User: The target is the nucleotidyltransferase AbiEii toxin of a type IV toxin-antitoxin system from Enterobacterales.

Target sequence: MAVDGFEEAFGHTVSITMQAGEQIPFCSLPGLALLKLFAWRDRGMANGKDAVDLYKIINEYGQIENERAFENSAECDKRDWDVDRMGAFLLGKDIAMISTPDSIVELFKLDADALTDAIVRQTMTDNTDAIEERVLDFWTGLHSE

Starting binder: SPFILKDYDKDYEEAASILERIAKDLGLDVDIDFDELRKKKDDSLFNDALLQIQEAYIKKYGQ

In silico complex, binder last:
Amino acid sequence: MAVDGFEEAFGHTVSITMQAGEQIPFCSLPGLALLKLFAWRDRGMANGKDAVDLYKIINEYGQIENERAFENSAECDKRDWDVDRMGAFLLGKDIAMISTPDSIVELFKLDADALTDAIVRQTMTDNTDAIEERVLDFWTGLHSE
Amino acid sequence: SPFILKDYDKDYEEAASILERIAKDLGLDVDIDFDELRKKKDDSLFNDALLQIQEAYIKKYGQ
């Protein structure tokens, strides 16, 4: 009955500040990405939207988490100090860090090539090498322990 | 936490109303049918709404 990823998404919140100053806990971007990964697992053959939504987070995370993206110089060296590549790596790492052991088992069953194919198919782009690289950076972070 | 979905029948309507309050208070540029969200209790629709609100919030107020 539990939805995969909900415990993590709502257990690791950021704050949204309302106009009057009230702060409301809200799902973090790693939490949302985790929910999209599981949604893609469950319905991605019928609907490619989850993969594209996930890819949007992958591409934006480095700019949002700019300081943290560059904290590990050895990983930055491997990715040419590219903020978008480091953002993808950091997102994967952050998802793994918030995930329960049961969710990690399920995530590690997923196939990076299948995710790349889903994104390529849905976006209808000829920029497939960039997508492959970005998904690999993300996947490497997810498995980085 | 006011934003935990532990009982889908009860928490879904409250969660959707919180999302609506956030979007309206902050004038977020989102395409969400909150009445449908409350009615259907569909995890897919709810996850899409969460993502839209977070992205719109970051675009308007984040760096």
């Amino acid at each position: 009955m539990a939805v995969d990823g909900f415990e993590e998404a709502f257990g690791h919140t950021v704050s949204i500040t309302m106009q009057a100053g009230e702060q409301i806990p809200f799902c973090s971007l790693p939490g949302l990405a985790l929910l999209k990964l599981f949604a893609w697992r469950d319905r991605g053959m019928a609907n490619g939207k989850d993969a594209v939504d996930l890819y949007k987070i992958i591409n934006e995370y480095g700019q949002i988490e700019n300081e943290r993206a560059f904290e590990n110089s050895a990983e930055c060296d491997k990715r040419d100090w590219d903020v978008d590549r480091m953002g993808a790596f950091l997102l994967g790492k952050d998802i793994a860090m918030i995930s329960t052991p049961d969710s990690i088992v399920e995530l590690f069953k997923l196939d990076a090539d299948a995710l790349t194919d889903a994104i390529v198919r849905q976006t209808m782009t000829d920029n497939t090498d960039a997508i492959e690289e970005r998904v690999l950076d993300f996947w490497t972070g997810l498995h980085s322990e | 936490s006011p934003f935990i979905l532990k009982d889908y029948d009860k928490d879904y309507e409250e969660a959707a109303s919180i999302l609506e309050r956030i979007a309206k208070d902050l004038g977020l540029d989102v395409d969400i049918d909150f009445d449908e969200l409350r009615k259907k209790k569909d995890d897919s629709l709810f996850n899409d709404a969460l993502l839209q609100i977070q992205e719109a919030y970051i675009k308007k107020y984040g760096q």

Advisor: All structures and outcomes here are computed predictions, and none has been confirmed by experiment.

User: Imagine a first trial that changes the starting binder only by Y57M. How does its affinity compare?

Advisor: Predicted affinity is lower, so the starting design remains the running best. Y57, in the binder's third helix, lies against target I16 and hydrogen bonds to the backbone of target T17. Methionine lacks both the ring and the hydroxyl, which may explain the loss, but the variant's pose is too uncertain to say what M57 touches.

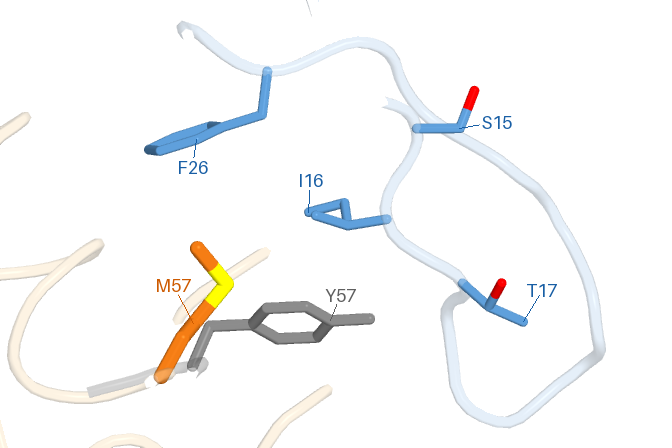
Binder mutation Y57M, with the old side chain in gray, the new one in orange, and target S15, I16, T17 and F26 in blue. Each close-up shows one of several predicted models, with close polar atoms joined by dashes; only those that persist from model to model count as bonds in the text.

User: Does L19F show enhanced affinity over the running best?

Advisor: Yes, predicted affinity is greatly enhanced, and L19F is carried forward. At this position in the binder's first helix, both leucine and phenylalanine contact target F26, and binder L50 now also reaches target L29. The larger aromatic side chain probably fills the space beside target F26 more completely.

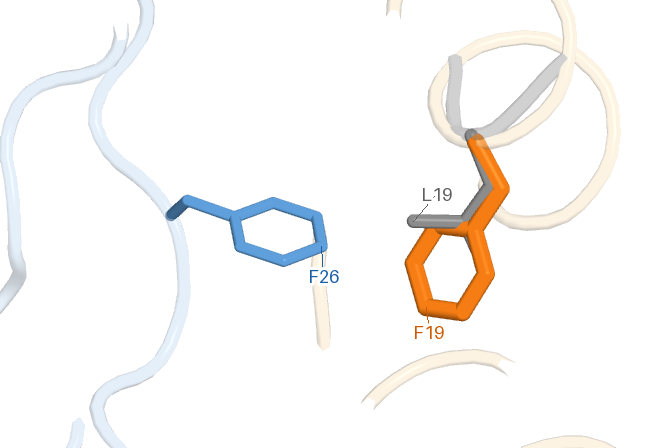
L19F beside target F26, with the old binder laid onto the new pose.

User: Would D48N disrupt binding?

Advisor: Yes, modelled binding weakens, so D48 stays. In the running best, this third-helix aspartate forms a salt bridge with target K56. Asparagine makes a hydrogen bond to the same lysine, and binder I4 gains contact with target F6. Since the two side chains are similar in shape, the negative charge seems to be what matters.

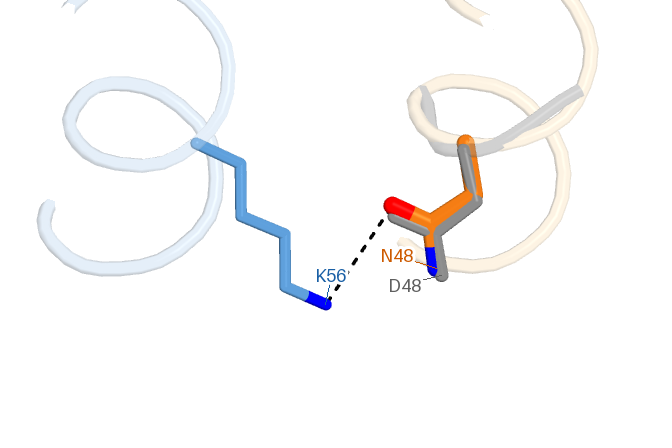
D48N beside target K56.

User: Does L51G represent an improvement in binding?

Advisor: No, it is a large predicted regression, and L51 is kept. From the third helix, leucine nestles against target L29, K56 and I57, whereas glycine only grazes target L32. The binder shifts and its polar contacts rearrange, with binder D42 and D43 losing their salt bridges to target K49 and R43. This suggests that leucine is a hydrophobic anchor holding the helix in place.

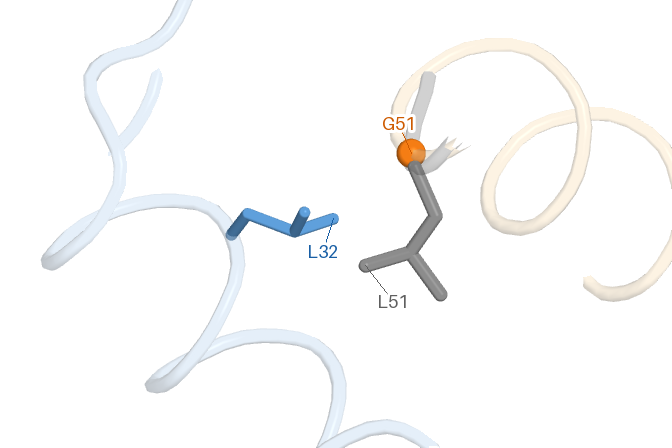
L51G near target L32, with the old binder laid onto the new pose.

User: How is binding affected by E55R?

Advisor: Positively, according to the prediction, and E55R joins the running best. The binder's third-helix glutamate sits close to another negative charge, target E60. Arginine forms a salt bridge with that residue and keeps the contact with target I64. Turning repulsion into attraction is the likely benefit, even though binder D25 loses a contact with target Q19.

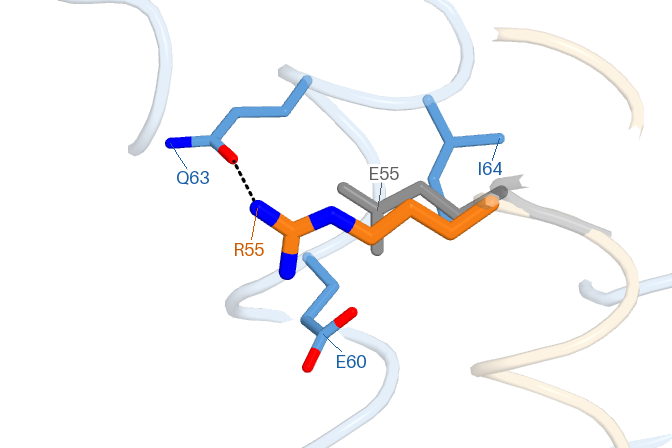
E55R with target E60, Q63 and I64.

User: Suppose the binder differs from the running best only by L51R. How does its affinity compare?

Advisor: Computed affinity is lower, so leucine stays. Arginine retains leucine's contacts with target L29, K56, I57 and E60 and adds a salt bridge to E60, so the contacts alone do not explain the drop. One possibility is that placing a charge in this partly hydrophobic site costs more than the bridge returns.

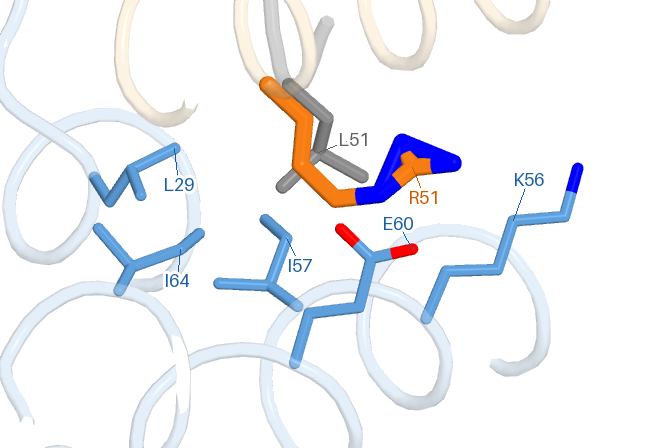
L51R among target L29, K56, I57, E60 and I64.

User: Does S44G enhance affinity over the running best?

Advisor: No, predicted affinity is comparable, and the mutation is not kept. Binder S44, early in the third helix, hydrogen bonds to target D53, which glycine hardly reaches. The salt bridge from binder D42 to target K49 also disappears. Neither interaction appears essential.

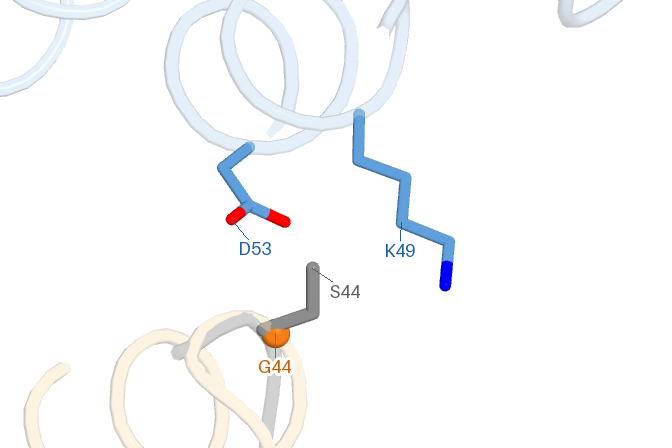
S44G with target K49 and D53.

User: Would R21N disrupt binding?

Advisor: No, modelled binding looks undisturbed, though the running best keeps R21. This first-helix arginine rests against target M18 and forms a salt bridge with target E22, while asparagine just brushes M18. The bridge apparently adds little, as is common when water competes for the charges.

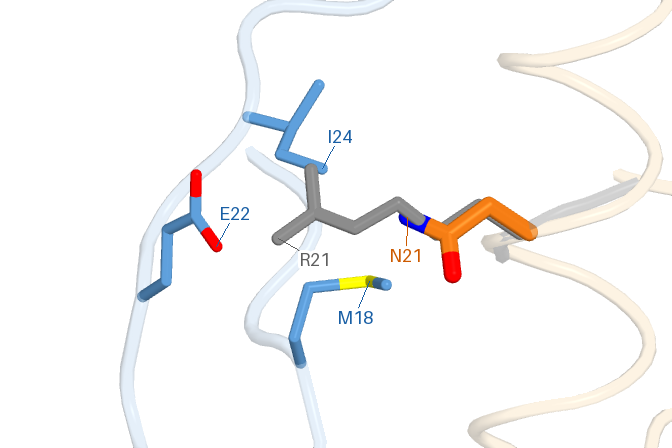
R21N with target M18, E22 and I24.

User: Is D25Y an improvement?

Advisor: No, it is a predicted regression, and D25 stays. In the binder's first helix, aspartate touches target M18 and hydrogen bonds to the backbone of target Q19. Tyrosine contacts both but bonds to the backbone of target A20 instead, and binder L26 loses contact with Q19. The shorter side chain may fit this edge of the target better.

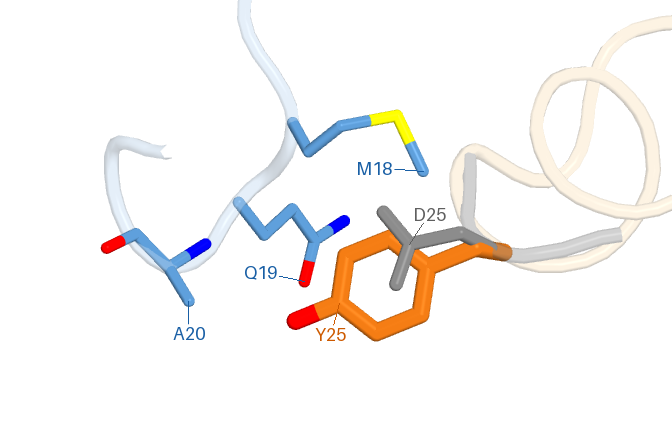
D25Y with target M18, Q19 and A20.

User: What does I58K do to binding?

Advisor: It strengthens predicted binding, and I58K is carried forward. Late in the third helix, isoleucine leans on target I64. Lysine preserves that contact and adds a salt bridge with target E65. It plausibly suits the site because its hydrocarbon stem can cover a nonpolar neighbor while its charged tip reaches an acidic one.

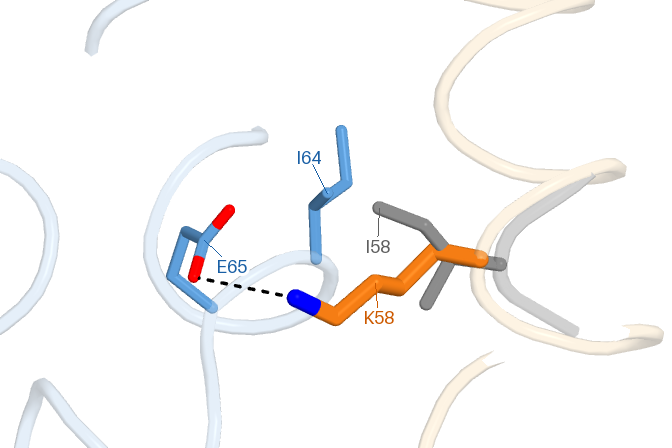
I58K beside target I64 and E65.

User: Picture the running best with only Q54D changed. How does its affinity compare?

Advisor: Expected affinity is much lower, so Q54 is retained. This third-helix glutamine contacts target F26 and L29 and hydrogen bonds to the backbone of target C27. Aspartate keeps only the L29 contact, and the binder moves on the target. It is probably too short to replace glutamine, and it brings a charge to a nonpolar patch without offering a side-chain hydrogen bond donor.

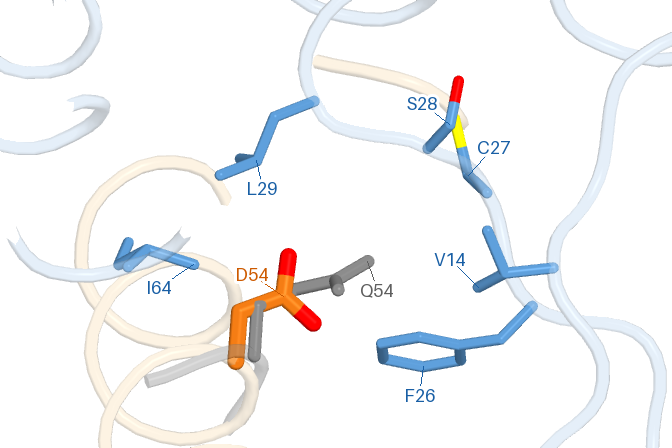
Q54D with target F26, C27, L29 and nearby residues.

User: Does the S44R variant show enhanced affinity?

Advisor: No, computed affinity is sharply diminished, and S44 stays. Serine's hydrogen bond to target D53 gives way to an arginine pressed against the positively charged target K49, which loses its salt bridge with binder D42. Glycine gives up the same hydrogen bond and bridge without an evident cost, so arginine's charge or bulk is the likelier problem.

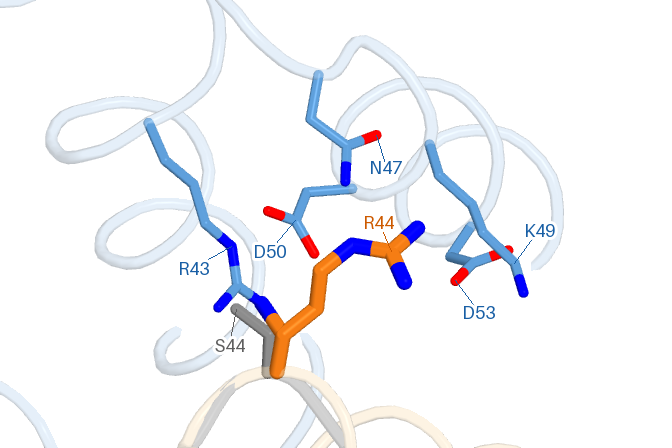
S44R near target R43, K49, D50 and D53, with the old binder laid onto the new pose.

User: Would R21K disrupt binding?

Advisor: No, predicted binding is about the same, and R21 remains. Lysine keeps the contact with target M18 and the salt bridge with target E22, and also touches target I24. Together with the asparagine trial, this suggests a tolerant binder position.

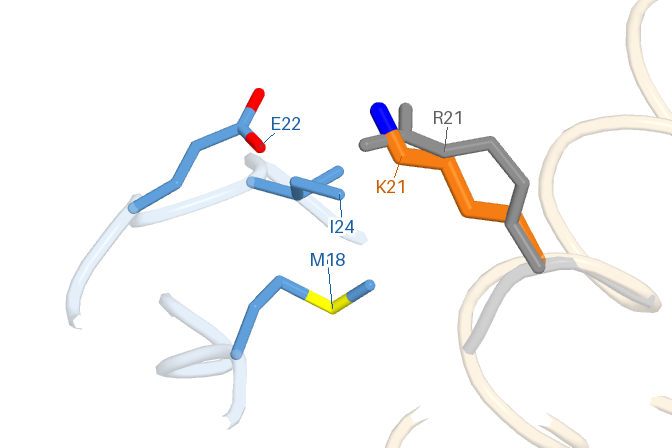
R21K with target M18, E22 and I24.

User: Does I53F improve binding?

Advisor: No, modelled binding is worse, so I53 is kept. Either side chain reaches target F26 from the third helix. With phenylalanine, binder F3 and N47 gain contacts, but binder Y57 loses its hydrogen bond to the backbone of target T17. The larger ring may crowd the area around target F26 enough to disturb that bond.

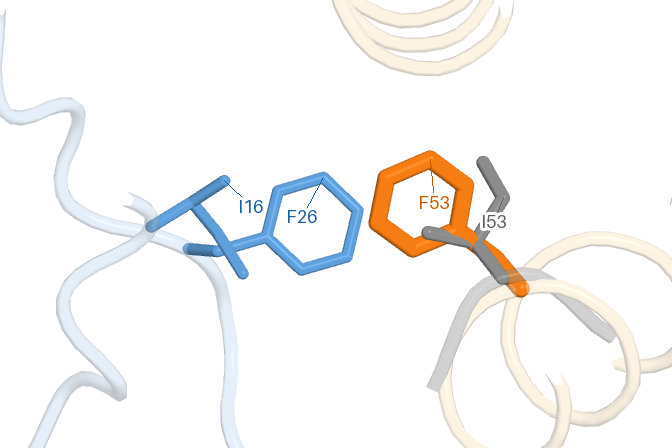
I53F beside target I16 and F26.

User: How is binding affected by R55N?

Advisor: Negatively, in the prediction, and R55 stays. Asparagine still touches target I64 but cannot form arginine's salt bridge with target E60. Arginine is thus favored over both an acidic and a neutral residue here, which suggests that its positive charge contributes something beyond relieving repulsion.

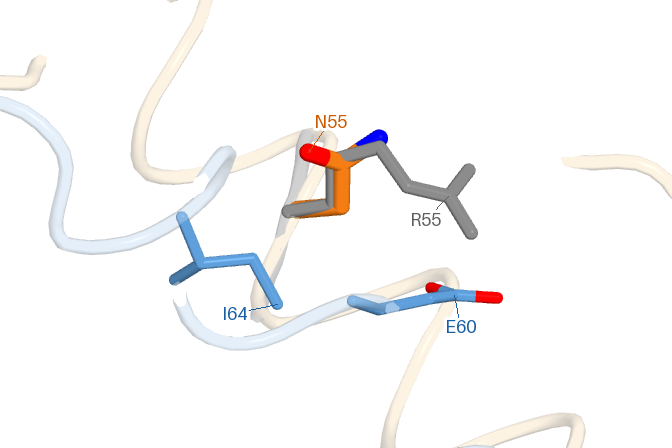
R55N beside target E60 and I64.

User: Imagine N47F as the only change to the running best. How does affinity compare?

Advisor: Predicted affinity is far lower, so the binder keeps N47. This third-helix asparagine sits against target K36 and D53 and hydrogen bonds to the D53 backbone. Phenylalanine touches both and adds target L32, but loses the hydrogen bond. The site seems to need a compact polar group, for which extra hydrophobic contact is a poor substitute.

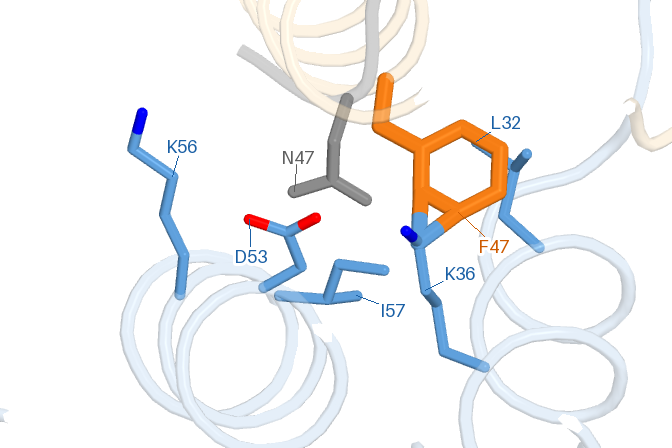
Binder N47F with target L32, K36, D53, K56 and I57.

User: Does I22V give enhanced affinity?

Advisor: No, computed affinity is comparable, and I22 remains. From the first helix, isoleucine meets target I16, M18, I24 and F26. The smaller valine keeps all but I24. Binder L50 and I53 also lose some contacts, while the backbone of binder D25 gains a hydrogen bond to target Q19. A branched hydrophobic residue of either size appears sufficient.

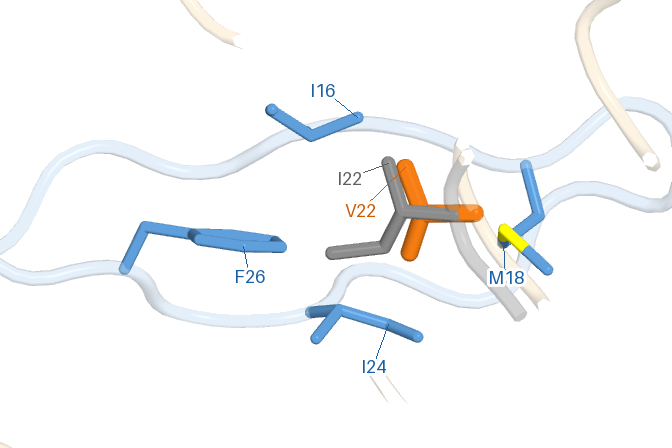
I22V among target I16, M18, I24 and F26.

User: Would L51Y disrupt binding?

Advisor: Yes, predicted binding is severely disrupted, and L51 stays. Tyrosine keeps the contacts with target L29, K56, I57 and E60 and adds a hydrogen bond to E60. However, binder N47 loses its hold on target D53, including the backbone hydrogen bond, and binder D43 loses its salt bridge with target R43. The ring may be too bulky to let the rest of the helix settle. With glycine and arginine also faring worse, the site appears to favor a medium-sized nonpolar side chain.

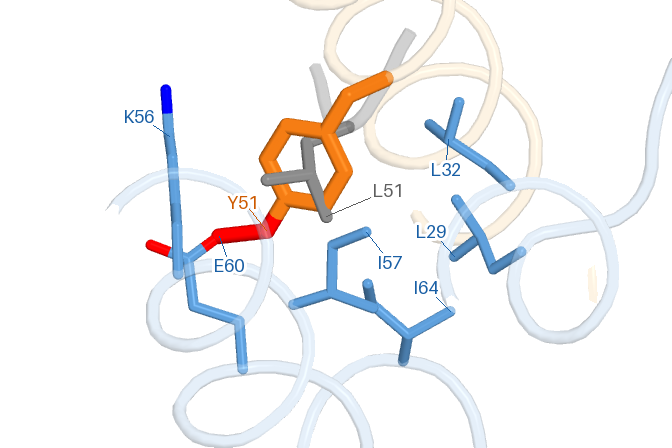
L51Y among target L29, L32, K56, I57, E60 and I64.

User: Which design ranks best overall?

Advisor: The design carrying L19F, E55R and I58K ranks best. It is predicted to bind far better than the start, and its interface is modelled with confidence.

Its sequence is: SPFILKDYDKDYEEAASIFERIAKDLGLDVDIDFDELRKKKDDSLFNDALLQIQRAYKKKYGQ

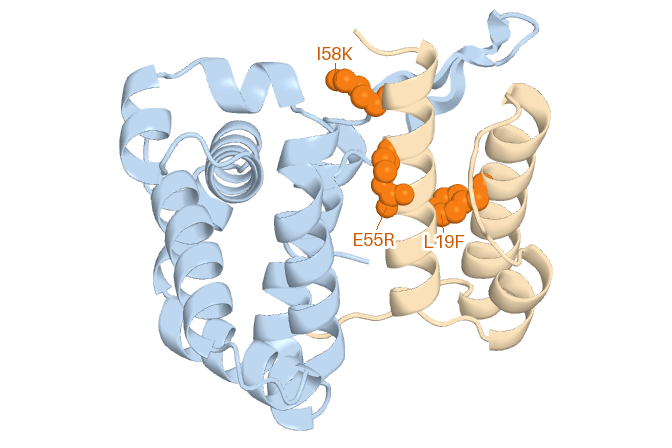
The whole final complex, with the target in pale blue, the binder in pale orange, and the side chains that differ from the start as orange spheres.

User: What does this target want from a binder?

Advisor: The predictions favor a closely fitted hydrophobic center around target F26, L29 and I57. On the binder, that means an aromatic ring at position 19, leucine at 51 and isoleucine at 53, with either isoleucine or valine at 22. Extra bulk has to suit its site: it helps at 19, but aromatic replacements at 25, 47, 51 and 53 all lower predicted affinity, as does removing the side chain at 51.

Around that center, they favor polar side chains that reach the target's backbone. Binder D25, N47, Q54 and Y57 hydrogen bond to target Q19, D53, C27 and T17, respectively. The one replacement tried at each fares worse, with the largest losses at 47 and 54.

They also favor complementary charges, with positive binder residues at 55 and 58 facing target E60 and E65, and a negative one at 48 facing target K56. The salt bridge from binder position 21 looks dispensable. Position 44 does about equally well with serine or glycine, but a large positive side chain there, next to target K49, is one to avoid.